# Interface edits in a nanobody against ribosomal protein uL24

The nanobody covered a patch of strands and loops on bacterial large ribosomal subunit protein uL24, a surface of mixed nonpolar, polar and charged residues. All structures and outcomes were computed, and none was tested experimentally.

Target: MAKIRKNDTVIVLSGKDKGKTGKVLTVLPRKNRAIVEGVNFVKKHQRRSRDDQKGGIVQKEATIHISDLAVFCKGCNRPTKVGFNVLTDGTKTRFCKRCNEIF

Starting binder: EVQLLESGGGEVQPGGSLRLSCAASGFTISDYIMSWYRQAPGKQREWVSTIPPGGTTNYAESVKGRFTISRDNAKNTLYLQMSSLRAEDTAVYYCARFDVIKLPDDFKVRDVWGQGTLVTVKP

Modelled complex:
Amino acid sequence: MAKIRKNDTVIVLSGKDKGKTGKVLTVLPRKNRAIVEGVNFVKKHQRRSRDDQKGGIVQKEATIHISDLAVFCKGCNRPTKVGFNVLTDGTKTRFCKRCNEIF
Amino acid sequence: EVQLLESGGGEVQPGGSLRLSCAASGFTISDYIMSWYRQAPGKQREWVSTIPPGGTTNYAESVKGRFTISRDNAKNTLYLQMSSLRAEDTAVYYCARFDVIKLPDDFKVRDVWGQGTLVTVKP
């Protein structure tokens, strides 16, 4: 069960984007990296073969290592550590260890 | 040293408006997560709004559409524009700075808080 999932809100812990928050757009589990909306922009010249990303300028988000991310709890609106629960039907859930909000 | 000083509180009638200010010193406000919280008498402190560095502003559901968080980087000041005020908005409002410190395989959050400014919405 992954600590960080697509659609989580996360905060950047270090580097040029430290303190920024954003929604996780993609998780790359094999590489321990993720793409986070609005974080780690790099400039790209000319799109090559296929470009599903329309609009705006030549910037897009590059990957960031998950060790530089923490989940941002919407319930207590703070960076938080993630706990894991198993519900009575066997479903596994993540929760905020600070306020017990289920993600 | 790092300090936050709120101002702009006062008494207002229901439906009225106020703008709260939070003057910051000892750090650059645009580099940090800045938030407003509030605490009504006998209640726990609750989150109101957040503006992160370069990120999207966010609001508690109870204030969405009525309150606007902003900052003026030249004045190093955080604002909360409140409108359509209701009796349940009566509280001491606090400005907060959150600093996230990466540790080996972990992280820590350090908070700095102001002294608060009282907003009273008369019935």

Numbering ran sequentially along each chain, without an antibody scheme. Each variant was made from the incumbent, the best binder so far.

## D99Y + F107T

Binder Asp99 grazed target Lys18, while Phe107 lay against target Leu13, Ala70, Pro79, Thr80 and Lys81. The edits were predicted to render the binder less potent. No reliable pose emerged, perhaps because threonine was too small for that largely nonpolar patch.

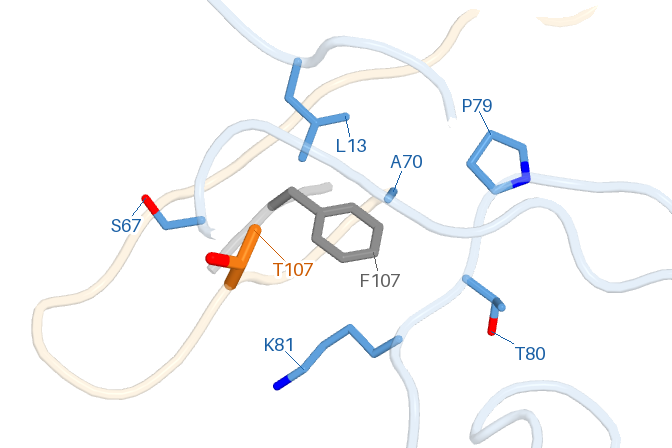
F107T, old side chain gray and new orange, with target residues including Leu13 and Pro79 in blue. Only one of the repeated predictions is pictured each time, with dashes for its possible hydrogen bonds; the text follows the consensus of the predictions, so the two can differ.

## D106P + V109L

In CDR3, Asp106 formed a salt bridge with target Lys81, and Val109 met target Arg78 and Pro79. With these edits, the modelled grip was far worse. The binder's placement was uncertain; proline removed a charge and may have distorted the loop.

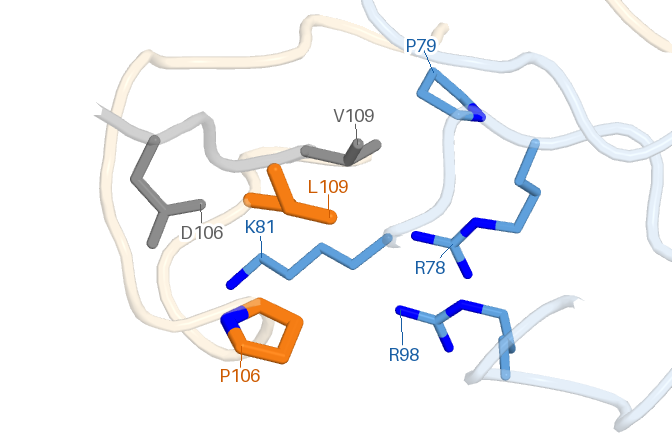
V109L and D106P overlaid on the earlier pose, with target Arg78, Pro79 and Lys81.

## T57I + V100I

Binder Thr57 had no stable contact; Val100 touched target Leu13 and Pro79, with a backbone hydrogen bond to Lys18. Once both edits were in, computed affinity was essentially unchanged, and the incumbent stayed. Ile100 kept the bond and traded target Pro79 for Ile11, apparently an even exchange.

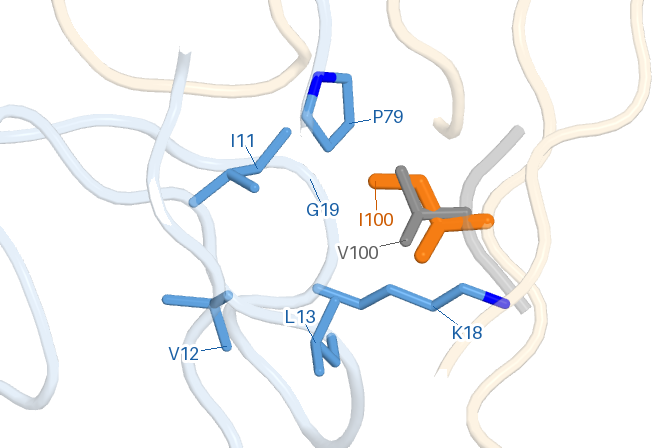
V100I with target Ile11, Leu13 and Lys18.

## D106T + V109K

Binder Asp106 paired with target Lys81, and Val109 adjoined target Arg78 and Pro79. If edited this way, the nanobody was expected to bind far more poorly. No dependable pose resulted, plausibly because an acid was lost and a lysine added beside basic target residues.

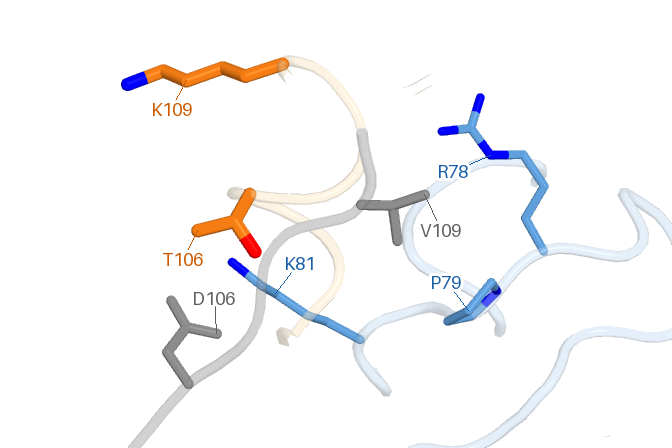
V109K and D106T overlaid on the earlier pose, with target Arg78, Pro79 and Lys81.

## P53L + D111R

Pro53 in CDR2 rested on target Gly19, and Asp111 in CDR3 formed a salt bridge with target Arg78. The edits rendered the binder far less potent in the prediction. Its position was unresolved, possibly through repulsion between the two arginines.

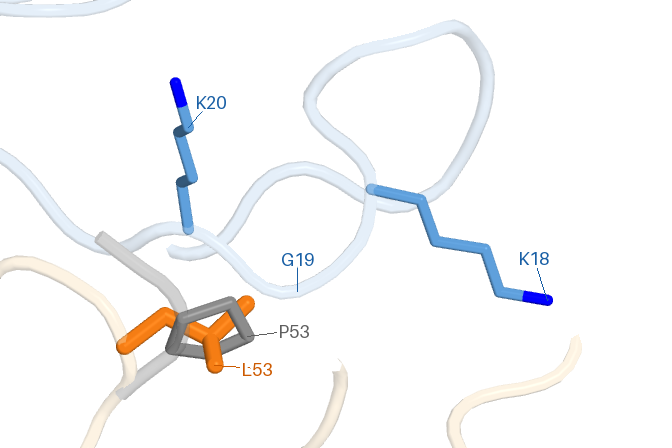
P53L with target Lys18, Gly19 and Lys20.

## I33L + F107E

Ile33 in CDR1 touched target Ile11, and Phe107 covered the patch around target Leu13. With this pair, the predicted grip was worse. No clear pose formed; burying a carboxylate on nonpolar surface was probably costly.

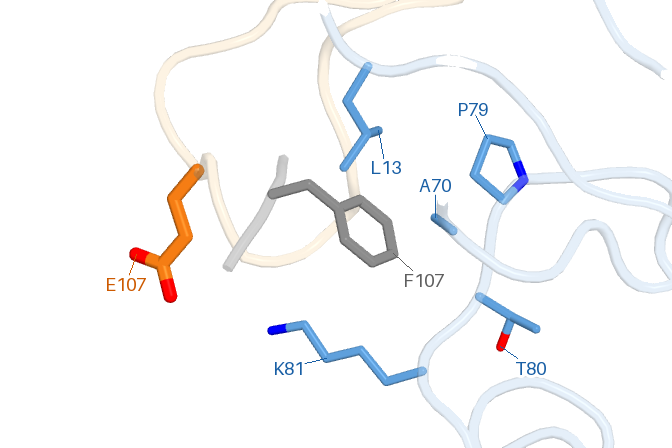
F107E overlaid on the earlier pose, with target Leu13, Ala70 and Pro79.

## N58G + V100Y

Binder Asn58 brushed target Asn77, while Val100 engaged target Leu13, Lys18 and Pro79. Once both were replaced, computed affinity was lower. The contacts could not be assigned, but tyrosine may have been too bulky.

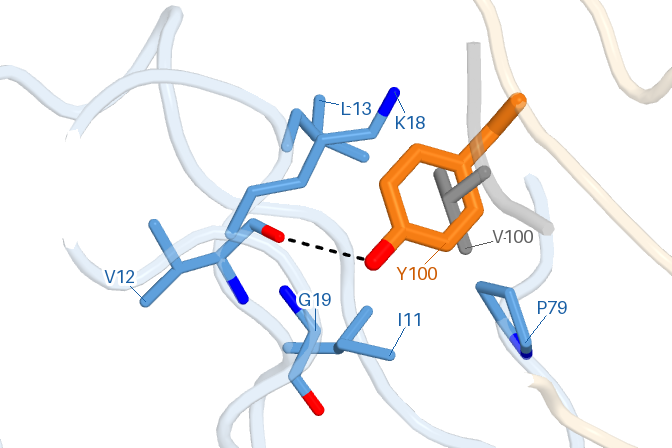
V100Y with target Leu13, Lys18 and Pro79.

## P53V + F107W

Binder Pro53 met target Gly19, and Phe107 occupied the target's Leu13 patch. Binding was expected to be better with these edits, and the variant became the incumbent. Val53 also reached target Lys20, Trp107 added a backbone hydrogen bond to target Lys81, and binder Asn58 bonded to target Asn77. Either edit could have improved the fit.

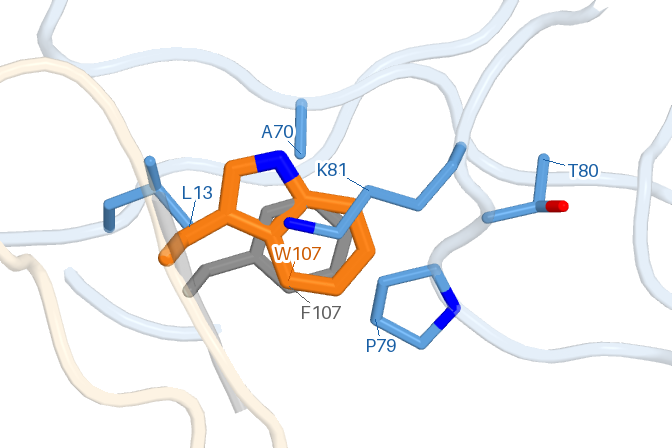
F107W with target Leu13, Ala70 and Lys81.

## Y32F + V53P + W107F

Binder Tyr32 lacked a steady partner, Val53 touched target Gly19 and Lys20, and Trp107 covered the target's Leu13 patch. The edits were predicted to make the binder less potent. Phe32 stayed unengaged and packing persisted, but the hydrogen bond to target Lys81 disappeared, which may have contributed.

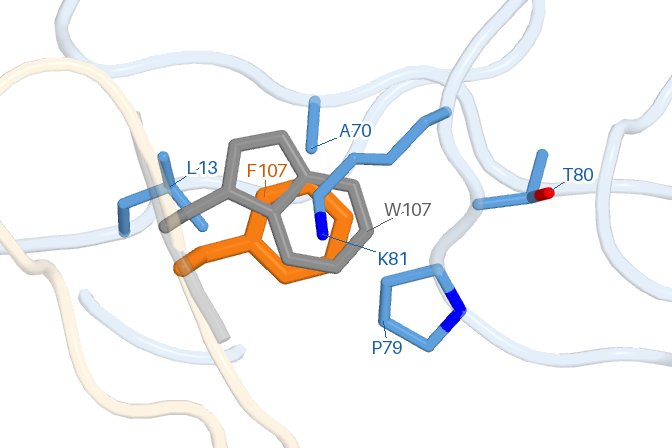
W107F with target Leu13, Pro79 and Lys81.

## D31Y + W107Q

Binder Asp31 skimmed target Lys18, and Trp107 spanned the target's Leu13 patch. With these edits, the modelled grip was far worse. No trustworthy pose remained, consistent with that patch preferring an aromatic ring to a polar side chain.

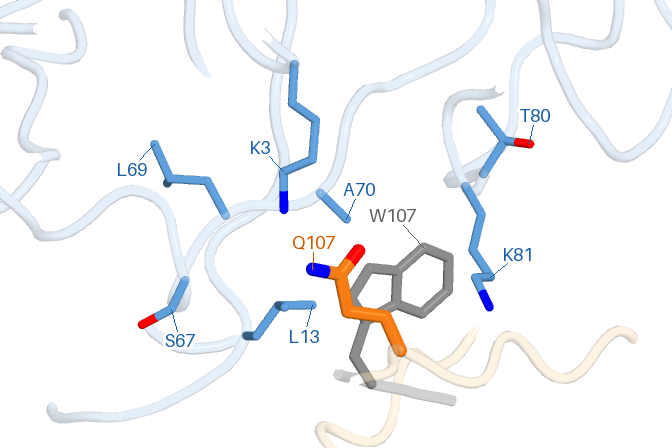
W107Q with target Leu13, Ala70 and Lys81.

## F98L + K108E

In CDR3, Phe98 leaned on target Arg78, while Lys108 had no lasting contact. Once both edits were in, predicted affinity was higher, and they were carried forward. Leu98 also reached target Pro79, though binder Ile33 lost target Ile11. Glu108 stayed unpaired, so leucine's fit or broader attraction to the basic target could have been responsible.

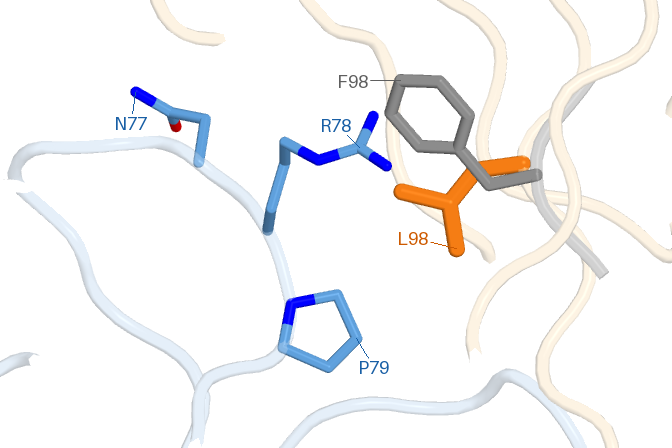
F98L with target Asn77, Arg78 and Pro79.

## L98Q + D106E

Binder Leu98 contacted target Arg78 and Pro79, and Asp106 paired with target Lys81. If both were changed, binding was expected to be far poorer. Gln98 only grazed Arg78, and Glu106 scarcely met Lys81, suggesting that nonpolar packing, the acid's length or both mattered.

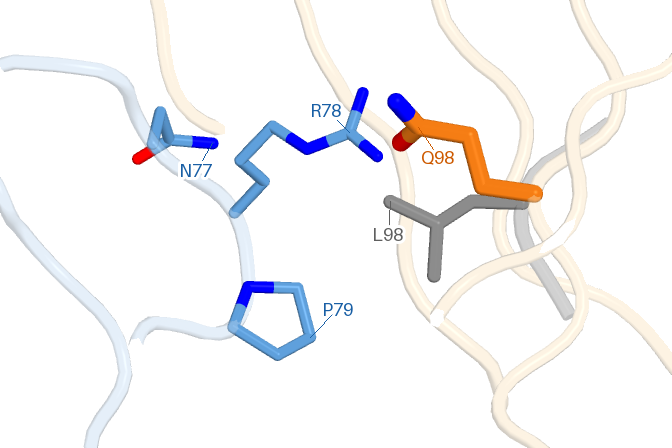
L98Q with target Asn77, Arg78 and Pro79.

## I33Y + G54Y

Binder Ile33 now touched target Phe72, and Gly54 brushed target Thr21. The edits rendered the modelled binder less potent. Tyr33 added target Ile11 and Thr21, and Tyr54 reached target Lys20, but binder Asn58, Leu98 and Val100 lost contacts. The rings may have shifted the interface.

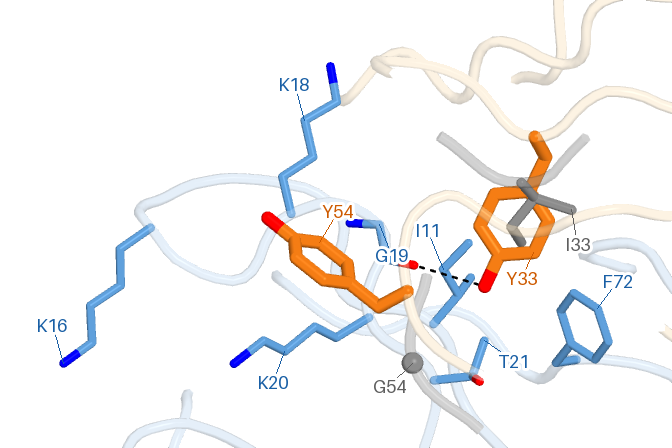
I33Y and G54Y with target Ile11, Lys20, Thr21 and Phe72.

## L98Y + W107F

Binder Leu98 lay against target Arg78 and Pro79; Trp107 covered its patch and bonded to target Lys81. With this pair, the predicted grip was far worse. Tyr98 lost Pro79, and Phe107 lacked the bond. Like phenylalanine earlier, tyrosine perhaps fitted position 98 less well than leucine.

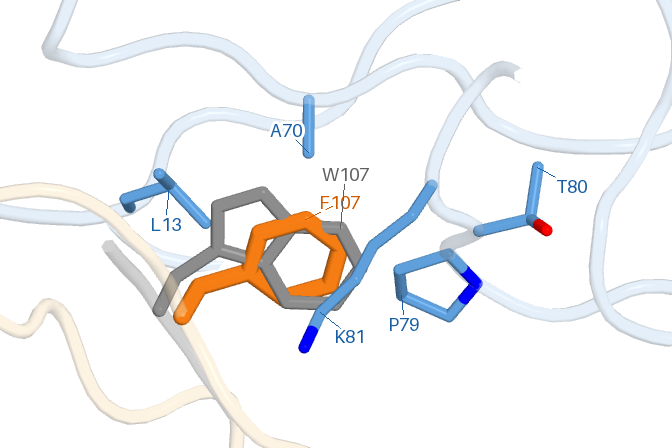
W107F with target Ala70, Pro79 and Lys81.

## L98I + K102S

Binder Leu98 met target Arg78 and Pro79, while Lys102 lay along target Leu13 and formed a salt bridge with Asp68. Once both were replaced, computed affinity was lower. Ile98 kept only marginal contact with Arg78. Ser102 hydrogen-bonded to the Leu13 backbone, apparently too little to offset the lost packing and charge pair.

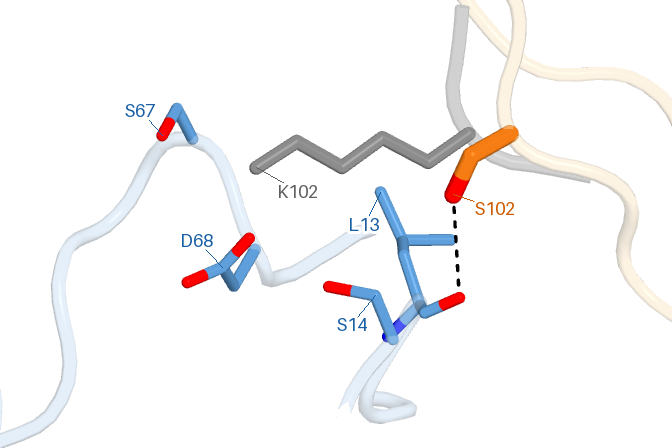
K102S with target Leu13 and Asp68.

## V53P + W107F

Binder Val53 touched target Gly19 and Lys20, and Trp107 held the patch including target Lys81. If both were reverted, binding was expected to be far poorer. Pro53 shifted to target Thr21, Phe107 lost Lys81, and binder Leu98 and Val100 shed contacts, suggesting a wider loosening.

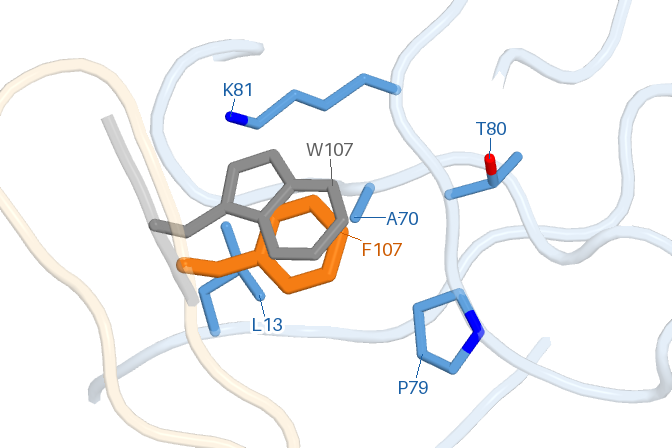
W107F with target Leu13, Thr80 and Lys81.

## P52F + V100I + W107F

Binder Pro52 grazed target Thr21, Val100 contacted target Ile11, Leu13, Lys18 and Pro79, and Trp107 covered the target's Leu13 patch. The edits were predicted to render the binder more potent, making this variant the incumbent. Phe52 spread over target Ile11, Thr21 and Phe72, and binder Val53 gained a backbone hydrogen bond with target Gly19. These CDR2 gains plausibly outweighed losses that included position 100's contact with Ile11, position 107's bond to target Lys81 and binder Asp99's salt bridge with Lys18.

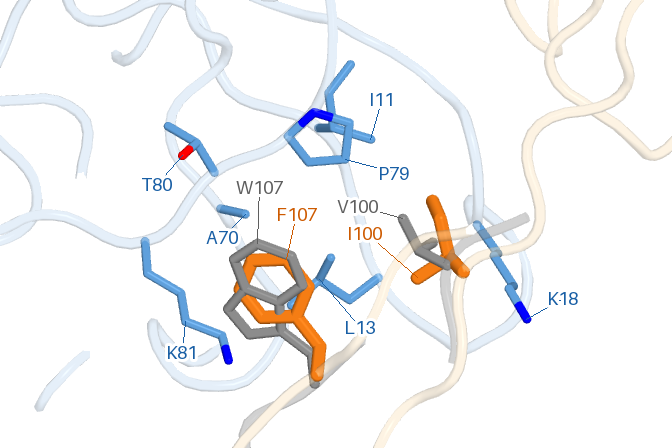
W107F and V100I with target Ile11, Leu13, Lys18 and Lys81.

## F52Q + D111Y

Binder Phe52 covered target Ile11, Thr21 and Phe72, and Asp111 paired with target Arg78. With these edits, the modelled grip was far worse. Gln52 hydrogen-bonded to Thr21, and Tyr111 hardly reached Arg78. Losing the ring's packing, the salt bridge or both probably explained the decline.

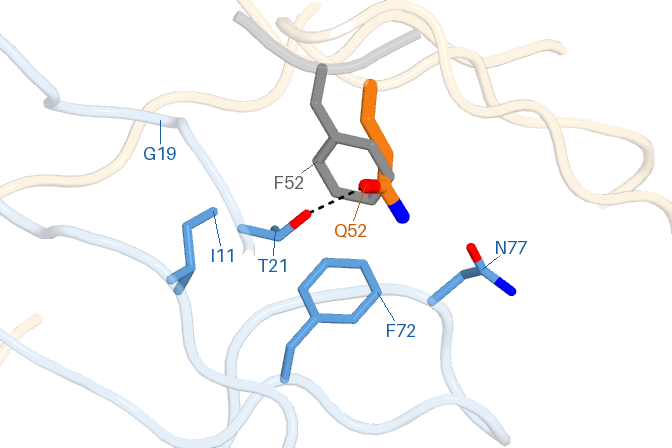
F52Q with target Ile11, Thr21 and Phe72.

## The final design and the target's preferences

The best design carried P52F + P53V + F98L + V100I + K108E and was predicted to bind far better than the start, with a confidently modelled interface.

Final binder: EVQLLESGGGEVQPGGSLRLSCAASGFTISDYIMSWYRQAPGKQREWVSTIFVGGTTNYAESVKGRFTISRDNAKNTLYLQMSSLRAEDTAVYYCARLDIIKLPDDFEVRDVWGQGTLVTVKP

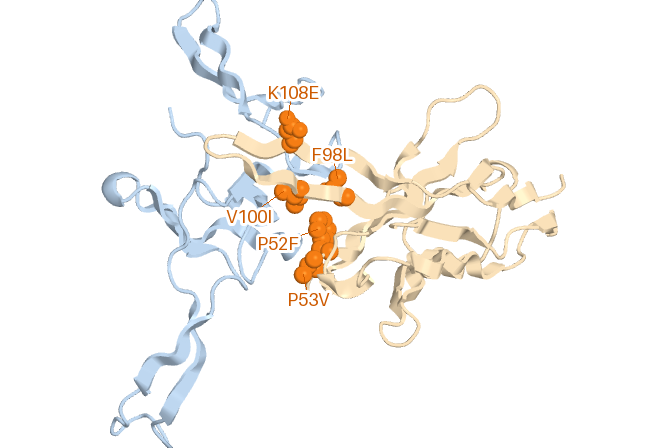
The final complex, target pale blue and binder pale orange, with side chains differing from the start as orange spheres.

Because edits came in groups, preferences at single positions remained inferences. The predictions favored an aromatic at binder position 107 over target Leu13, Ala70 and Pro79, and another at 52 against target Ile11 and Phe72. They also favored modest aliphatic side chains in the binder: valine at 53, leucine at 98, and valine or isoleucine at 100. Binder Lys102, Asp106 and Asp111 supplied complementary charges for target Asp68, Lys81 and Arg78, respectively. The predictions disfavored variants that broke those pairs, placed polar residues at 52, 98 or 107, added positive charge at 109 or 111, or introduced tyrosine at 33, 54, 98 or 100.